The target was a nucleotide-binding universal stress protein (UspA family) from Roseobacteraceae.

Target sequence: MYKKILIALAPDQMDAAAELKAAARALADEGASILALSVIEIVPSYIEFQVPSSIYEMPREDVERRLEEALSDSPDILRRVEVGNPAATIRHVQETEGCDVVVLRSHSPALKDWVLGTTAGRVVRDVNCSIHVLR

Starting minibinder: QKKYKFSEEELEEILDFLEKFLEKNPHYNNYLVRFLMRKVEEAKETQNISEKLKKRITEIYEFYKKVAEKQEEEEERERYLNQ

Predicted complex (target, then binder):
């Protein structure tokens, strides 16, 4: 069983929140902490111009609201929203928060056929803790 | 309070641009562009959006237009160099 669980929940996968939460609860030791992280993927940009950070302000507020709604029955689960590269951000948060397991869902072909398995594959390669993947 | 209206033509122009942009650039199909498309579709249905929301829609749309313009410049340069 685990003591510090990181749920990685993409902004467009809030429908998976119940399943990921149930998996995290099943993996949790008594007194474990659970952190839910949603990462807004930073857009690719040209080197010649900077992406204004303001373009993420309302999207961040939207993801925060949706994450709060998805976890409204679980006030004990900590919420965090970041903007960045998803796999790198998940690795960074796992390391800095000392999470001993990452719980995430593999990509759904119906929702992101062109990005099948990319984030999950990179997370598996890069994190230094256990990983629990839901299908 | 002041409320901005996009014309239906303006909103349709944004959606048409984004559709074509994503066909050429599938790696940009992430939450930000989907957020933009969703807000434009909502604006079409309500035909009433706040000044703040109109400003943000415009800001995000202009970012994607800049990306497309830069890509066209690079493609034109490459076509010239390959003649």
């Amino acid at each position: 069983m685990y003591k510090k669980i990181l749920i990685a929940l993409a902004p467009d996968q809030m429908d998976a929140a119940a399943e990921l939460k149930a998996a995290a609860r099943a993996l949790a030791d008594e007194g474990a902490s659970i952190l839910a992280l949603s990462v807004i993927e930073i857009v690719p940009s040209y080197i010649e111009f900077q992406v204004p950070s303001s373009i993420y302000e309302m999207p961040r507020e939207d993801v925060e609201r949706r994450l709060e709604e998805a976890l409204s029955d679980s006030p004990d689960i900590l919420r965090r929203v970041e903007v960045g590269n998803p796999a790198a951000t998940i690795r960074h948060v796992q390391e800095t928060e000392g999470c001993d397991v990452v719980v995430l869902r593999s990509h759904s072909p119906a929702l992101k056929d062109w990005v099948l398995g990319t984030t999950a594959g990179r997370v598996v390669r890069d994190v230094n803790c256990s990983i629990h993947v839901l299908r | 309070q002041k409320k901005y209206k996009f014309s239906e033509e303006e909103l349709e122009e944004i959606l048409d641009f984004l559709e074509k942009f994503l066909e050429k650039n599938p790696h940009y199909n992430n939450y930000l562009v989907r957020f933009l498309m969703r807000k434009v579709e909502e604006a079409k249905e309500t035909q009433n959006i706040s000044e703040k929301l109109k400003k943000r829609i415009t800001e995000i749309y202009e970012f994607y237009k800049k990306v497309a313009e830069k890509q066209e410049e690079e493609e034109e340069r490459e076509r010239y160099l390959n003649q």

Every structure and effect reported here came from computational prediction of the interface, not from measurement.

The first variant combined p.Asn30His and p.Glu59Gln in the binder. Asn30, in a loop, had rested against target Glu41, while Glu59, in helix 3, had hydrogen-bonded to target Ser54 and touched Ile55. The variant ranked higher and became the template. His30 reached target Val43 as well as Glu41, and Gln59 only grazed the old partners. Wider loop contact or one less charge facing an acidic surface may have helped.

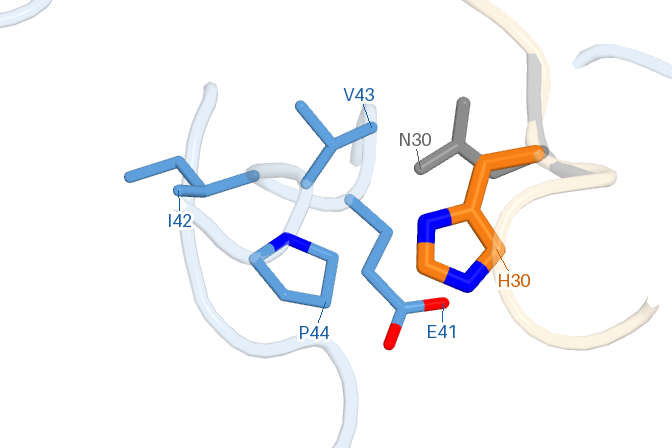
p.Asn30His near target Glu41, Ile42, Val43 and Pro44, with the old side chain gray, the new one orange and target residues blue. Each close-up shows one of several predicted models, with close polar atoms joined by dashes; the discussion ignores those that don't recur across predictions.

p.Leu36Tyr changed a helix 2 residue that had made no lasting contact with the target. The predicted effect was positive, and this became the template. Tyr36 hydrogen-bonded to the backbone of target Ile55 and lay against Ile55, Met58 and Pro59. The longer side chain probably bridged a gap, offering a ring to the nonpolar patch and a hydroxyl to the backbone.

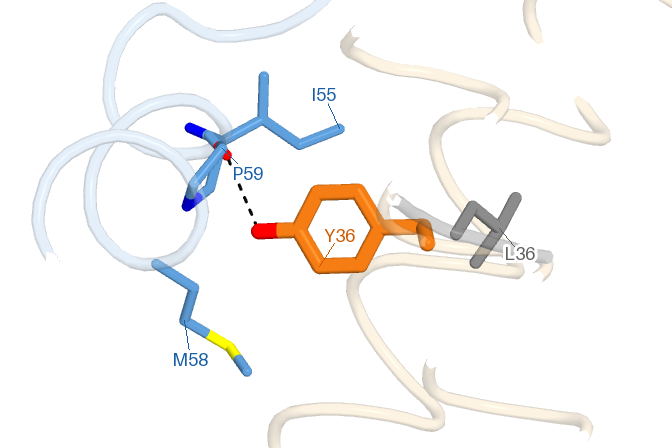
p.Leu36Tyr with target Ile55, Met58 and Pro59.

Next came p.Tyr28Phe, p.His30Tyr, p.Arg56Asn and p.Tyr64Met. Both original tyrosines had only brushed the target, and His30 had touched its Glu41 and Val43. Arg56 had engaged target Ser54 and Ile55 and formed a salt bridge with Glu57. This variant ranked far lower. The binder shifted, and of the new residues only Tyr30 held contact, with target Glu41 and Pro44. Losing the arginine's network was a plausible cause, though it was not isolated.

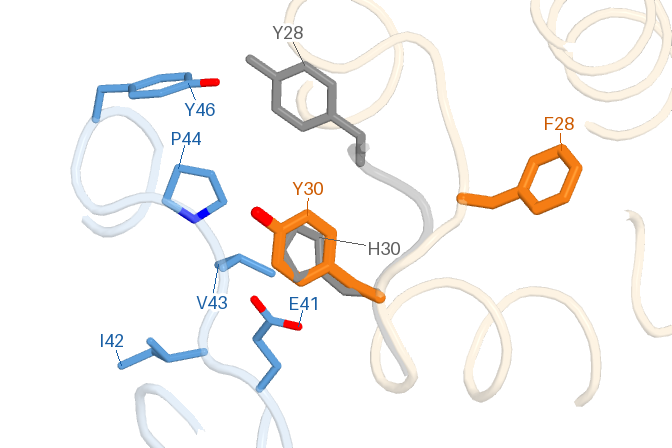
p.His30Tyr and p.Tyr28Phe with target Glu41, Ile42, Val43, Pro44 and Tyr46.

p.Tyr28Phe was then joined by p.Tyr31Leu, p.Leu32Pro and p.Lys70His. In helix 2, Tyr31 had touched target Pro11, Ile40 and Val63 and hydrogen-bonded to Asp62 and Arg66. Leu32 had met target Val43, Ile55 and Tyr56, and Lys70 target Tyr46 and Phe49. The predicted effect was strongly negative, and no reliable binding mode emerged. Leucine could not supply the tyrosine's hydrogen bonds, and proline may have distorted the helix.

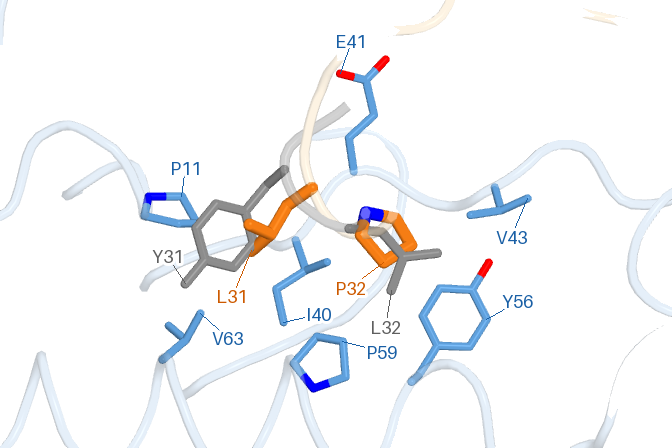
p.Tyr31Leu and p.Leu32Pro with target Pro11, Ile40, Glu41, Val43, Tyr56, Pro59 and Val63.

Another variant carried p.Tyr31Arg, p.Phe35Gln, p.Tyr36Arg and p.Lys66Ala. The three aromatics had covered the target's Ile55–Val63 stretch, with Phe35 on Met58, Pro59 and Asp62, while Lys66 had leaned on target Phe49. It ranked far below the template and could not be placed with confidence. Swapping three rings for polar side chains probably removed much of the hydrophobic interface.

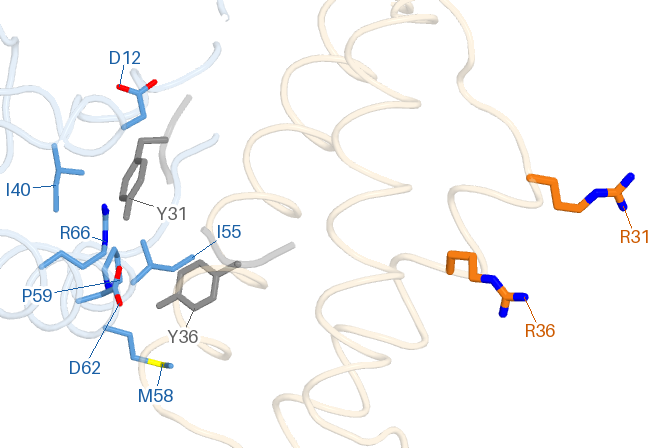
p.Tyr36Arg and p.Tyr31Arg, overlaid on the earlier pose, with target Asp12, Ile40, Ile55, Met58, Pro59, Asp62 and Arg66.

p.Lys52Tyr replaced a helix 3 lysine that had paired with target Glu57 and touched Met58. It ranked lower. Tyr52 found no stable partner and the binder moved, suggesting that a positive charge here helped hold it in position.

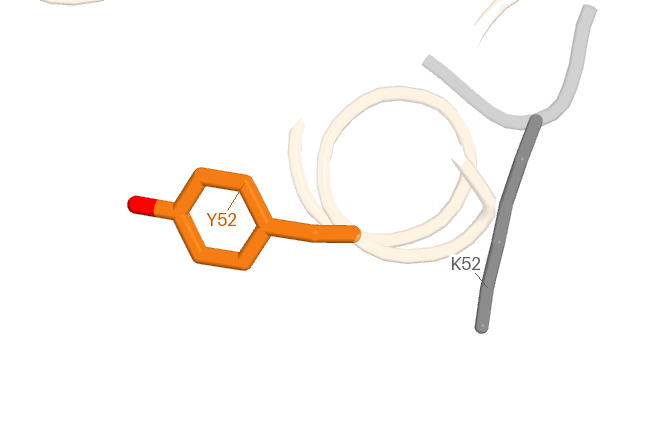
p.Lys52Tyr, with the old binder overlaid on the new pose and no target residue near enough to show.

p.Lys52Arg altered the same partner of target Glu57 and Met58. The predicted effect was neutral, so the template stayed. Arg52 kept both contacts and added a salt bridge to target Glu61. Retaining the charge apparently sufficed, and the extra bridge brought no evident gain.

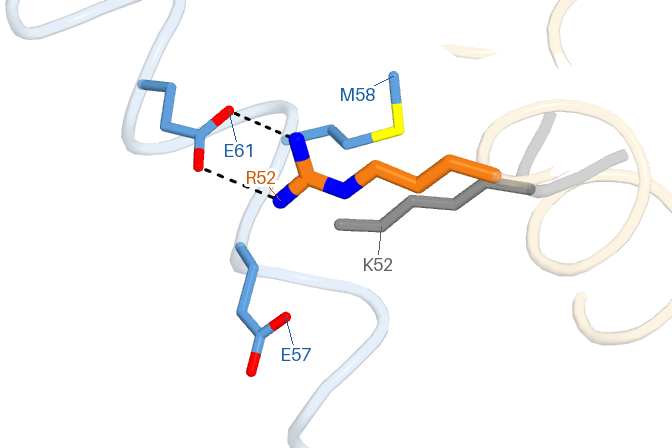
p.Lys52Arg with target Glu57, Met58 and Glu61.

p.His30Met, p.Tyr31Met, p.Leu32Val and p.Arg34Asn were made together. The first three positions had spanned target Pro11, Ile40, Glu41, Val43 and nearby helical residues, and Arg34 had formed a salt bridge with target Asp12. The variant ranked much lower, with no dependable placement. Loss of the Tyr31 hydrogen bonds or the Arg34 charge could each have contributed.

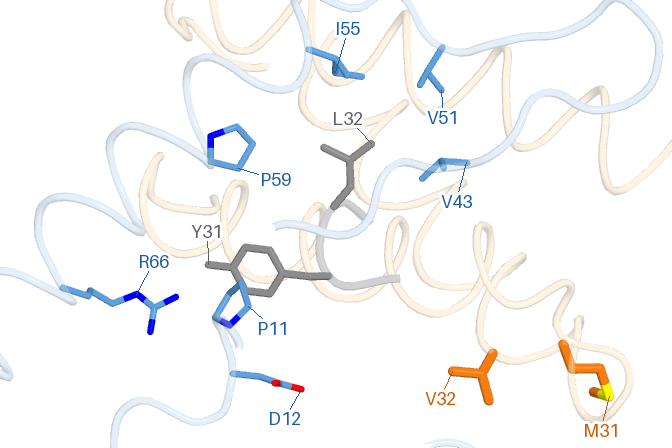
p.Tyr31Met and p.Leu32Val, overlaid on the earlier pose, with target Pro11, Asp12, Val43, Val51, Ile55, Pro59 and Arg66.

With p.Arg56Glu and p.Gln59Glu, the changes fell on the arginine that engaged target Ser54, Ile55 and Glu57 and the glutamine beside target Pro52. The predicted effect was negative. Neither glutamate kept contact, and the binder was displaced. Repulsion from target Glu57 was a likely factor.

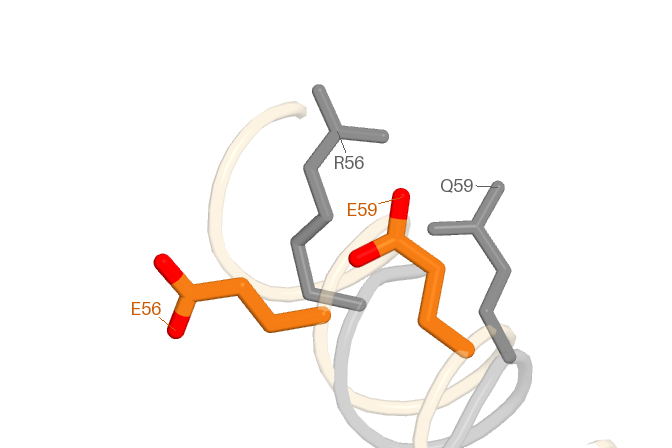
p.Arg56Glu and p.Gln59Glu, with the old binder overlaid on the new pose and no target residue near enough to show.

p.Arg34Tyr acted alone on the salt-bridge partner of target Asp12. The result ranked far lower. Tyr34 merely skimmed target Arg66, and the binder repositioned, losing its His30 and Leu32 contacts with target Val43. The charge pair thus seemed to anchor the start of helix 2.

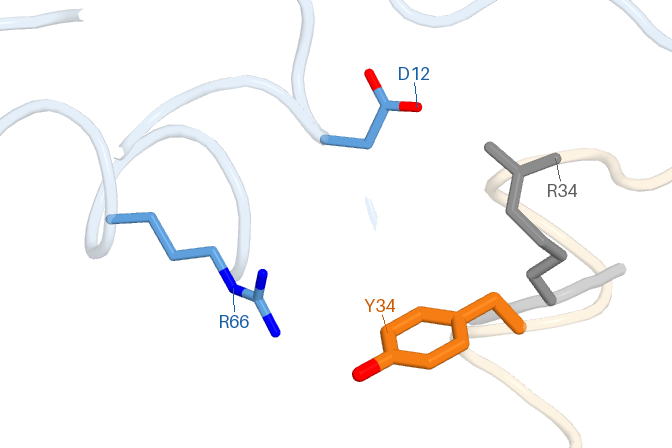
p.Arg34Tyr with target Asp12 and Arg66.

p.His27Glu changed a loop residue with no persistent target contact in the template. The ranking was essentially unchanged, and the substitution was not kept. Glu27 also stayed clear of the target, which probably explained the tolerance.

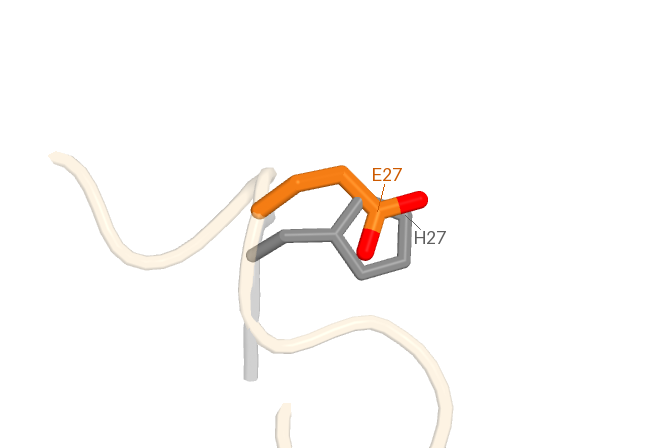
p.His27Glu, with no target residue near enough to show.

A further variant brought together p.His30Asn, p.Leu32Val, p.Lys52Arg and p.Gln83Asn. His30 had touched target Glu41 and Val43, Leu32 target Val43, Ile55 and Tyr56, and Lys52 target Glu57 and Met58. The terminal Gln83 had no partner. It ranked higher and was adopted as the template. Asn30 retained target Glu41, Val32 retained Val43 and Tyr56, and Arg52 again added Glu61. Binder Tyr28 settled against target Val43 and Pro44, perhaps given room by the smaller neighbors. No single substitution could be credited, and Arg52 alone had been neutral.

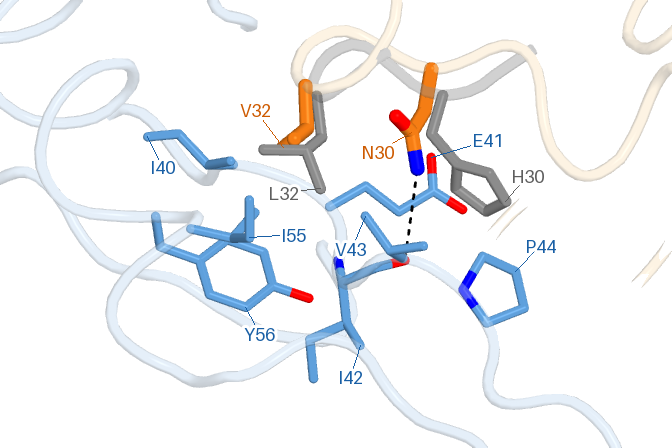
p.Leu32Val and p.His30Asn with target Ile40, Glu41, Ile42, Val43, Pro44, Ile55 and Tyr56.

p.Arg38Gln replaced a helix 2 arginine that had paired with target Asp62 while sitting near target Arg66. It ranked level with the template and was not carried forward. Gln38 made no lasting contact, so the lost attraction and the relieved repulsion may have cancelled.

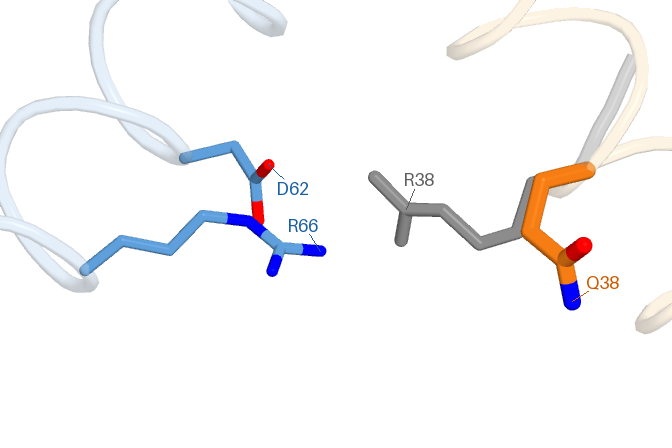
p.Arg38Gln with target Asp62 and Arg66.

p.Tyr31Arg was paired with p.Tyr64Lys. Tyr31 had touched target Pro11, Pro59 and Val63 and hydrogen-bonded to Asp62 and Arg66, and Tyr64 had rested on target Val43. The predicted effect was sharply negative. In a shifted complex, Arg31 formed a salt bridge with target Asp62 but lay close to the like-charged Arg66, and Lys64 lost contact. A neutral hydroxyl probably suited that mixed-charge site better.

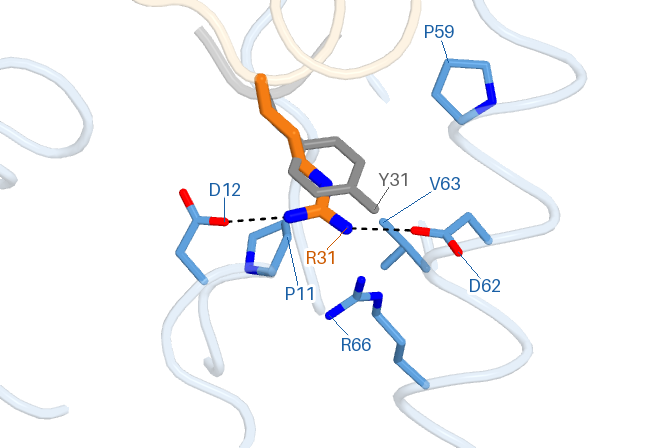
p.Tyr31Arg with target Pro11, Asp12, Pro59, Asp62, Val63 and Arg66.

p.Val32Leu, p.Phe35Gln, p.Tyr36Val and p.Arg52Glu followed. Val32 had met target Val43 and Tyr56, the two rings had shared the target's Ile55–Asp62 stretch, and Arg52 had bridged to target Glu57 and Glu61. This combination ranked far lower and gave no trustworthy pose. Earlier templates had accommodated Leu32, so the missing rings and reversed charge were likelier causes.

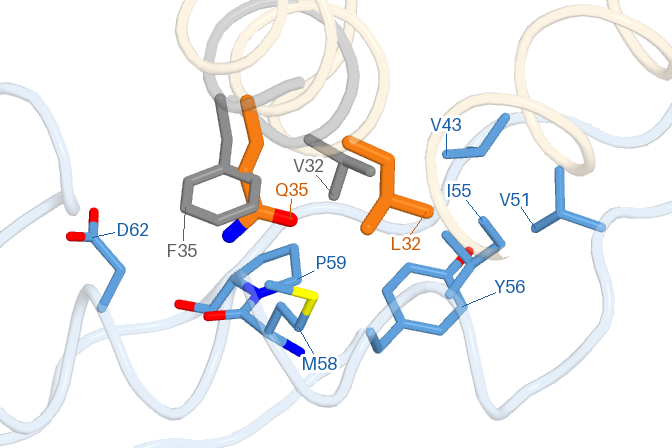
p.Val32Leu and p.Phe35Gln, overlaid on the earlier pose, with target Val43, Val51, Ile55, Tyr56, Met58, Pro59 and Asp62.

In the variant with p.His27Leu and p.Phe35Ile, the histidine had grazed target Pro44 and the phenylalanine had covered target Met58, Pro59 and Asp62. A large negative effect was predicted. Leu27 made no stable contact and the binder shifted, yet Ile35 kept the same three partners. Those contacts did not explain the drop, although a branched side chain may have fitted less well than a flat ring.

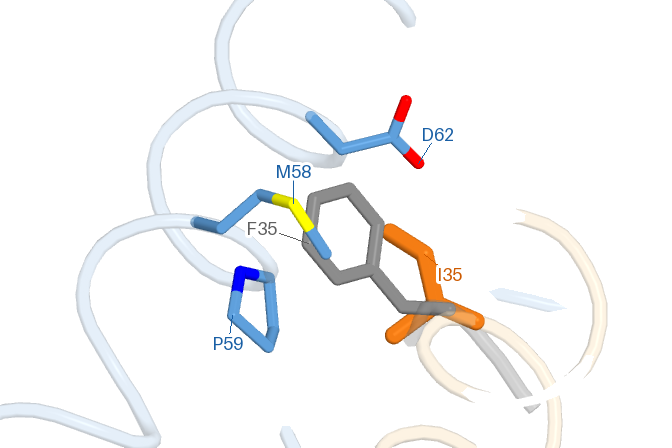
p.Phe35Ile with target Met58, Pro59 and Asp62.

The best design was the last template, which ranked far higher than the start and had a confidently predicted interface. It carried p.Leu32Val, p.Leu36Tyr, p.Lys52Arg, p.Glu59Gln and p.Gln83Asn, with position 30 back to asparagine.

Final sequence: QKKYKFSEEELEEILDFLEKFLEKNPHYNNYVVRFYMRKVEEAKETQNISERLKKRITQIYEFYKKVAEKQEEEEERERYLNN

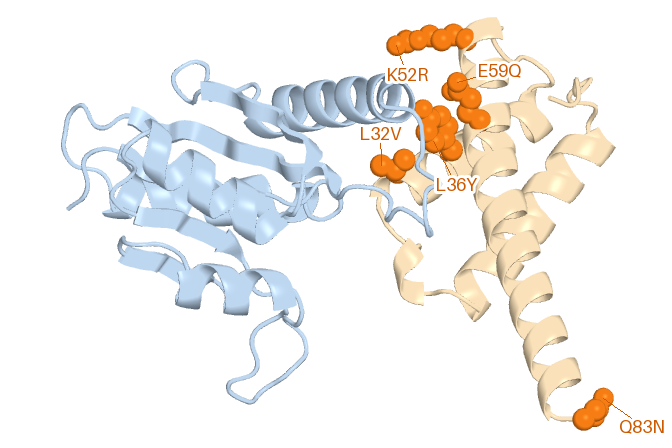
The final complex, with the target pale blue, the binder pale orange and side chains that differ from the start as orange spheres.

Overall, the predictions favored aromatics on binder helix 2: Tyr31 reaching target Asp62 and Arg66, Phe35 over target Met58 and Pro59, and Tyr36 bonding to the target's Ile55 backbone. Of these, only Tyr36 was tested in isolation. Position 32 suited valine or leucine against target Val43 and Tyr56. Positive side chains were favored at binder position 34, facing target Asp12, and at 52 and 56, facing target Glu57. Binder Phe63, never varied, covered target Val43 and Phe49–Val51, while positions 27 and 38 each tolerated a polar replacement. The changes to avoid were removing the helix 2 rings, neutralizing or reversing the charges at 34, 52 and 56, and probably placing proline within helix 2.